Q: What is the target, and where does the binder sit?

A: It is a bacterial PEBP family protein. The site combines a helical patch, rich in hydrophobic side chains, with neighboring loops. All structures here are computed, and every verdict on binding comes from a prediction, not a measurement.

Q: The target sequence is: MSLERTLAPHPVDTLPAAPAKLQVTSTDFTDGSPLPESAGYAQGNTSPQLSWSGAPEGTRSYLLVCHDPDAPVVGGFSHWAVLGIPADVTSLDTGAGQEGHDLGEGVMTLANDFGTHDWAGCAPPEGDVPHRYVFTVWALDTDDTGLDASSSLAKAQFMTLGNVLARGSITGTYQL

The starting minibinder, 72 residues long, is: GQAEFLAAFEAANHEERIALLRAQSQKFSEDYLRKIKAARRAGSGRAVRKVNRENDEKFEFYIPLLDRVLSQ

Predicted complex (target, then binder):
Amino acid sequence: MSLERTLAPHPVDTLPAAPAKLQVTSTDFTDGSPLPESAGYAQGNTSPQLSWSGAPEGTRSYLLVCHDPDAPVVGGFSHWAVLGIPADVTSLDTGAGQEGHDLGEGVMTLANDFGTHDWAGCAPPEGDVPHRYVFTVWALDTDDTGLDASSSLAKAQFMTLGNVLARGSITGTYQL
Amino acid sequence: GQAEFLAAFEAANHEERIALLRAQSQKFSEDYLRKIKAARRAGSGRAVRKVNRENDEKFEFYIPLLDRVLSQ
């Protein structure tokens, strides 16, 4: 049995709400609107810009995940997962998720469901209804989980459940 | 251990199950952090891989419990 299959993206949105809310915005799209064409896997494979605010006192790091709950697989599909974003970093530029892009010491890009450690762009089936791409940021009260980039996203999410101080999200859509 | 956790989980309602998993997450994480730091201080790649393998194996116990909570 593959741990990767059973650890595939949990819909963390169904777990209890975090104690506080982050505001998440983008210069590349607005909540509920289409993502830039370049966010598509074959159309530029470029992660969108994200900004967030409202982190409570005690925030030590952030976890960022992009999840497509509309993908035709159990639990949906993870496109991007970044653990260990420092507390003083509250934005990621367009393209920050590109392979080889340096996000800074201690920042770990976990494997997405394509099996790569980067942003894997939107690839909904051609002709399907628009898929939602939910970008969620969690503020964590620790910056020392012991995890590394080989850790699965599901394990990282489970292991940080007790550290969550705040959560916020922004949703873009994509259609081929 | 795991038998005692499972018994508490089975007896709990939905919100209690979430709370149990959150509390267990903290214990699981503290144990891992202690072990992985010790393995890294020893400078042993084998020790690090062993800690990670054992942690992955222990995590498997929680996967079906998480799935049950998320599916409800």

How do they meet?

A: Binder helices 2 and 3 cover target Phe158, Met159 and Leu161, with salt bridges to target Asp144, Asp148 and Lys155.

Q: Each variant mutates the best binder so far, the incumbent. How does Arg22Leu/Ser25Tyr/Lys37Gly fare?

A: It ranks far lower than the start. Originally, binder Arg22 rests against target Leu161 and Gly162, Ser25 hydrogen-bonds to the target's Phe158 backbone, and Lys37 pairs with target Asp144. The variant cannot be placed reliably, so its contacts are unknown.

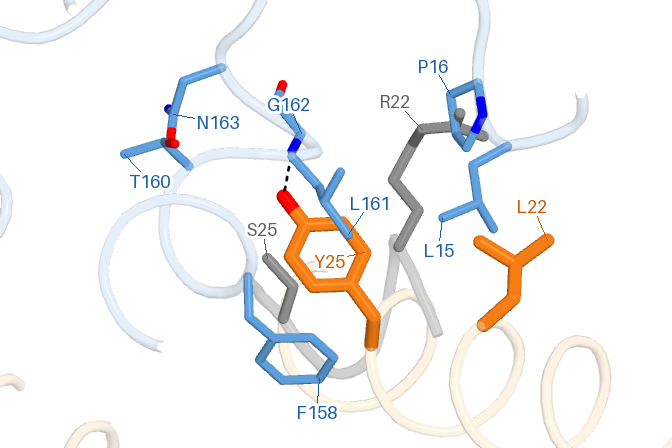
Ser25Tyr and Arg22Leu near target Phe158, Leu161 and Gly162, with old side chains gray, new ones orange and target residues blue. Only one of the repeated predictions is pictured each time, with dashes for its possible hydrogen bonds; the text counts only contacts that most of the models share.

Q: And Ser25Glu alone?

A: The calculation strongly disfavors it, again without a dependable pose. Serine's small hydroxyl sits against the target backbone, where a longer, negatively charged side chain probably fits poorly.

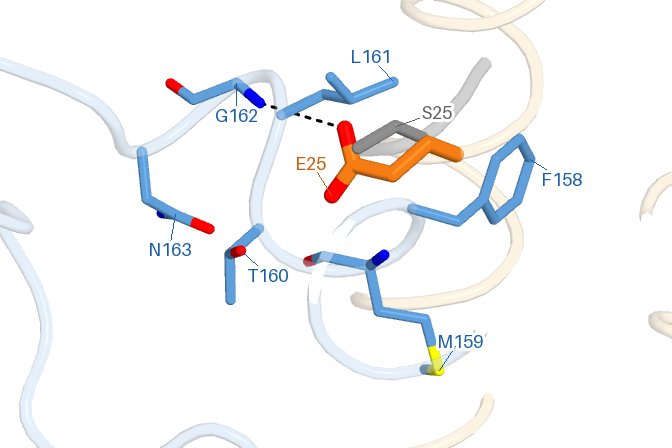
Ser25Glu beside target Phe158, Leu161 and Gly162.

Q: What about Leu21Val/Leu33Gly/Ile36Met?

A: Predicted binding is much weaker. Binder Leu33 lies against target Asp144, whereas glycine keeps no stable contact. Binder positions 21 and 36 only graze the target before and after. Glycine may cost both packing and helix stability, though its effect is not isolated.

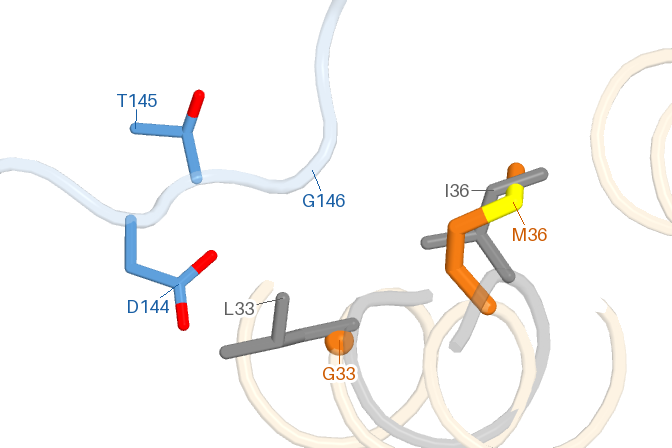
Leu33Gly and Ile36Met near target Asp144, Thr145 and Gly146.

Q: How does Arg22Met/Tyr32Trp/Tyr62Ile compare?

A: It ranks far lower. At binder position 32, the hydrogen bond moves from the target's Gly146 backbone to that of Thr145, and packing against target Leu147 disappears. Binder Met22 and Ile62 still reach target Leu161 and Phe158, respectively, but binder Ser29 loses its bond to the target's Met159 backbone. Any of the mutations could be responsible.

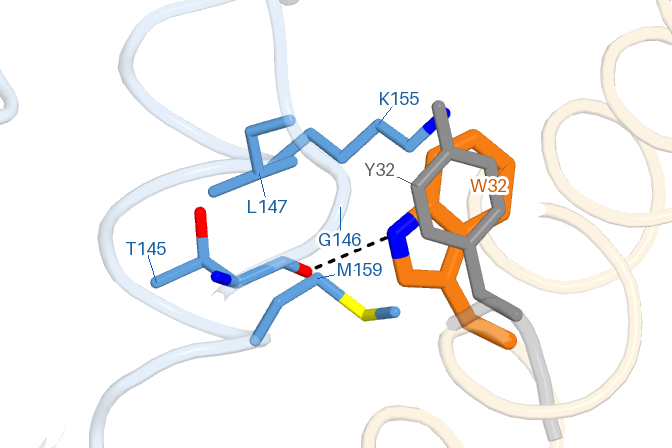
Tyr32Trp among target Thr145, Gly146, Leu147 and Met159.

Q: What happens with Ile18Tyr?

A: It ranks higher and becomes the incumbent. Isoleucine touches target Pro16, while tyrosine reaches target Pro19 and Leu161 in a shifted pose. Binder Arg22 gains a hydrogen bond to the target's Val164 backbone, although binder Ser29 and Asn55 lose theirs. The broader ring plausibly suits this nonpolar surface.

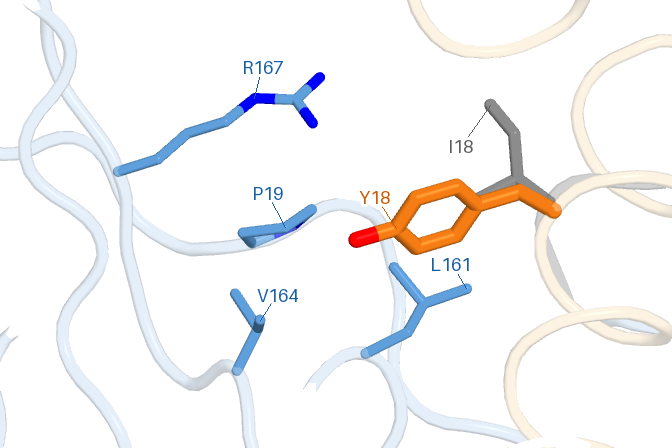
Ile18Tyr near target Pro19, Leu161 and Val164, with the old binder laid onto the new pose.

Q: With Tyr18 in place, what does Leu70Ala do?

A: The ranking hardly moves, so the incumbent stays. Leucine only brushes the target, whereas alanine nestles against target Pro11 and Leu15 and bonds through its backbone to target Thr14. Losses elsewhere, including binder Tyr18's contact with target Pro19, may offset the gains.

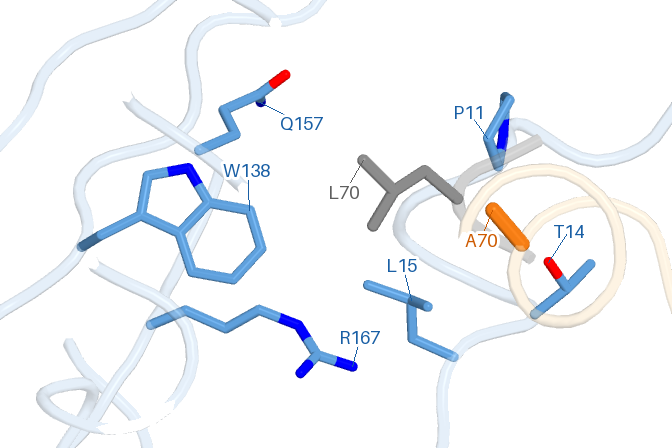
Leu70Ala near target Pro11, Thr14 and Leu15.

Q: And Gln26Arg/Phe59Leu/Leu70Ala?

A: This variant is predicted to bind more tightly, and all three mutations join Tyr18 in the incumbent. The pose shifts. Where binder Gln26 scarcely meets target Gly162, arginine bonds to that backbone and forms a salt bridge with target Asp141. Binder Leu59 retains target Lys155 and Phe158 and adds Met159, while binder Ala70 again meets target Thr14 and Leu15. Since Leu70Ala alone is neutral, the gain probably needs at least one of the other mutations.

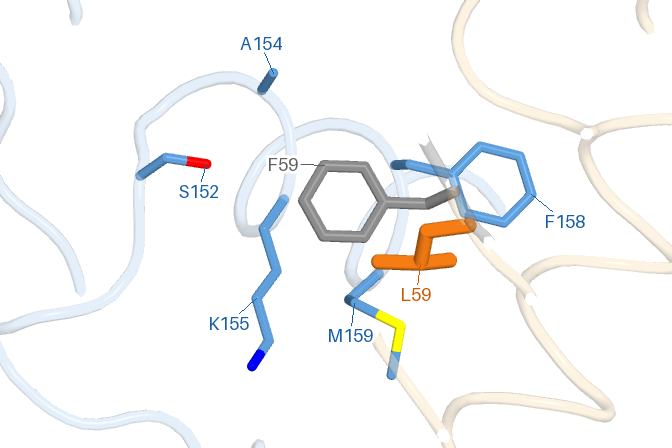
Phe59Leu beside target Lys155, Phe158 and Met159.

Q: Where does Asn52Gln/Leu59Phe/Tyr62Arg land?

A: Far lower in the ranking than the new incumbent. Binder Gln52 gains a hydrogen bond to target Asp148, but binder Arg40 loses its salt bridge there. Phenylalanine at 59 gives up target Met159. Binder Arg62 still touches target Phe158, though a charged group is probably a poorer neighbor for that ring than tyrosine.

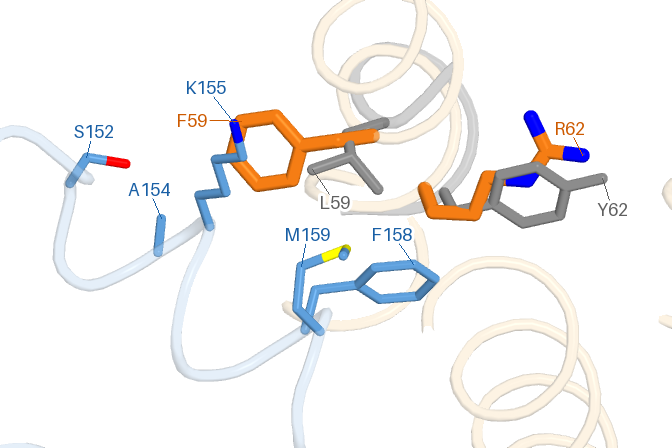
Leu59Phe and Tyr62Arg near target Lys155, Phe158 and Met159.

Q: What of His14Leu/Arg22Asp/Ala70Ile?

A: It is disfavored by the calculation. In the incumbent, binder His14 and Ala70 hydrogen-bond to target Thr14, and binder Arg22 to the backbone of target Leu161 and Val164. Their replacements make only glancing contact, and binder Arg26 loses its salt bridge. These effects cannot be separated.

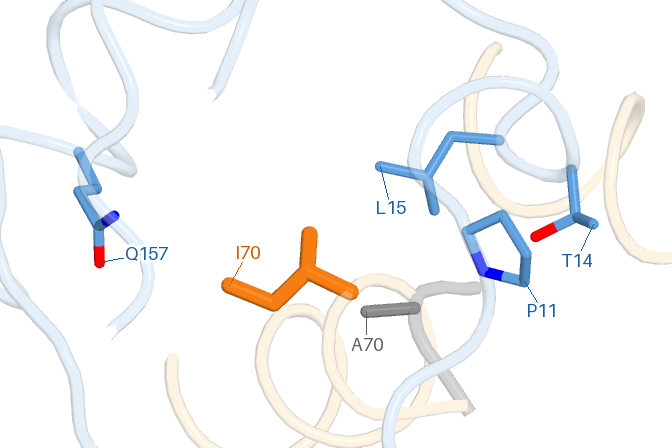
Ala70Ile near target Pro11, Thr14 and Leu15.

Q: How about Lys37Leu?

A: It ranks about level and is not carried forward. The salt bridge to target Asp144 gives way to a faint touch, suggesting that this pair is dispensable, perhaps because water competes for both charges.

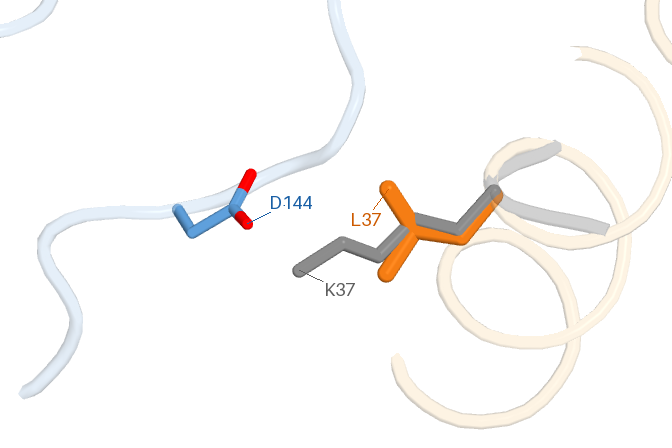
Lys37Leu beside target Asp144.

Q: And Arg22Gln?

A: Predicted binding is essentially unchanged, so arginine stays. Glutamine keeps the packing and backbone hydrogen bond at target Leu161 while losing target Pro19 and Val164. Holding on to Leu161 appears sufficient at this position.

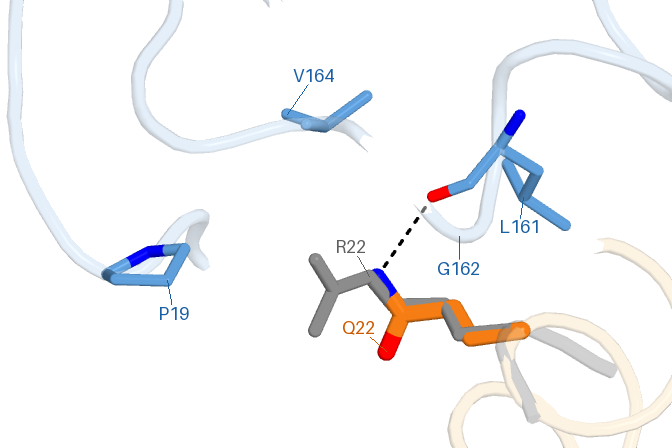
Arg22Gln near target Pro19, Leu161 and Val164.

Q: What does His14Met/Ser25Asn/Leu59Tyr give?

A: Much weaker predicted binding. Methionine at 14 loses histidine's contacts with target Thr14 and Pro16. Binder Asn25 preserves serine's hydrogen bonds but no longer packs against target Phe158, and binder Tyr59 trades target Met159 for Ala154. No single mutation can be blamed.

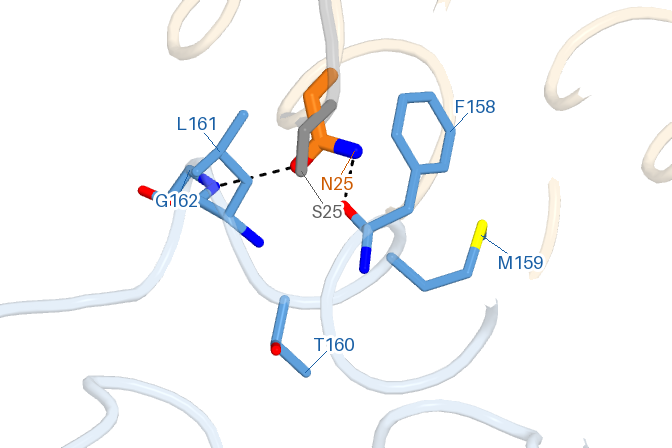
Ser25Asn beside target Phe158, Leu161 and Gly162.

Q: How does Phe28Tyr/Tyr32Gln/Asp56Pro do?

A: It ranks lower. Binder Tyr28 adds contact with target Phe158, but binder Gln32 loses the ring's packing against target Gly146 and Leu147. Proline at 56 removes the salt bridge to target Lys155 and may distort helix 3. Nearby polar contacts also rearrange.

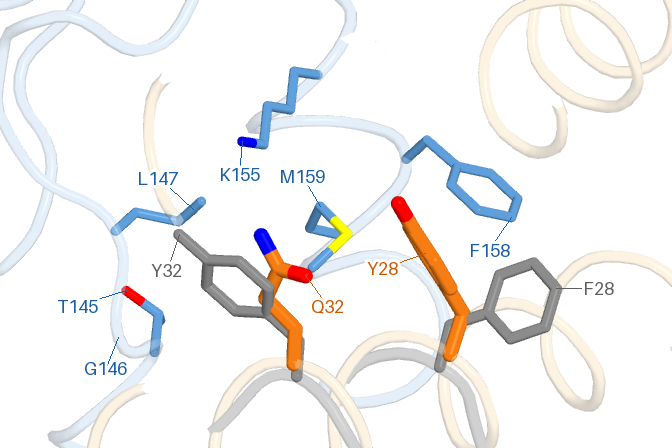
Tyr32Gln and Phe28Tyr near target Gly146, Leu147, Phe158 and Met159.

Q: What about Ser25Phe?

A: The calculation disfavors it. Phenylalanine still lies against target Phe158 and Leu161 but cannot make serine's hydrogen bonds to their backbones or to that of target Gly162. Nonpolar bulk seems a poor substitute for the compact hydroxyl.

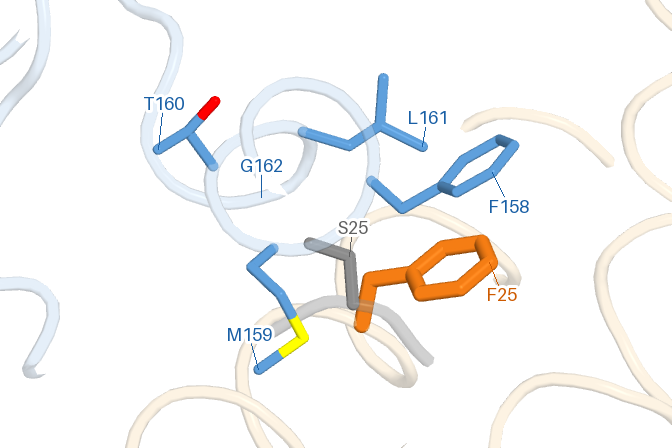
Ser25Phe beside target Phe158, Leu161 and Gly162.

Q: And Glu15Ser?

A: It is neither favored nor disfavored, and the incumbent stands. Serine largely gives up glutamate's packing against target Pro16, while binder Gln72 picks up target Thr14. The lost contact is probably minor or compensated.

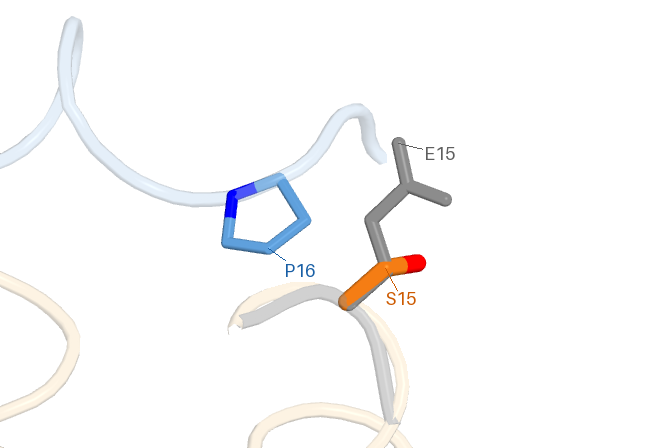
Glu15Ser beside target Pro16.

Q: Which design is best overall?

A: The one carrying Ile18Tyr/Gln26Arg/Phe59Leu/Leu70Ala, which ranks far higher than the start and has a confidently predicted interface. Its sequence is: GQAEFLAAFEAANHEERYALLRAQSRKFSEDYLRKIKAARRAGSGRAVRKVNRENDEKLEFYIPLLDRVASQ

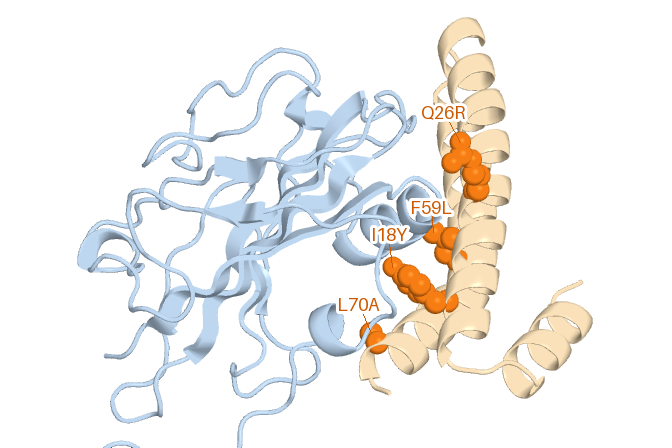
The final complex, with the target pale blue, the binder pale orange and side chains that differ from the start as orange spheres.

Q: What does this target want from a binder?

A: The predictions favor hydrophobic cover for target Phe158, Met159 and Leu161, supplied by binder Tyr18, Phe28, Tyr32, Leu59, Tyr62, Ile63 and Leu66. The clearest evidence, from single mutations, supports an aromatic tyrosine at 18 and a small, hydrogen-bonding serine at 25.

Around that core, the favored design pairs binder Arg26, Arg40 and Asp56 with target Asp141, Asp148 and Lys155, respectively, and sets binder His14 and a small Ala70 against the target's Thr14 loop, though their individual benefits are not established. Binder position 22 accepts arginine or glutamine, both able to donate a hydrogen bond to the target backbone, while 15 tolerates serine and 37 leucine.

The calculation argues against glutamate or phenylalanine at binder position 25. With less certainty, since these come in combinations, it also disfavors glycine or proline within the contacting helices, and replacing binder His14, Tyr32 or Tyr62.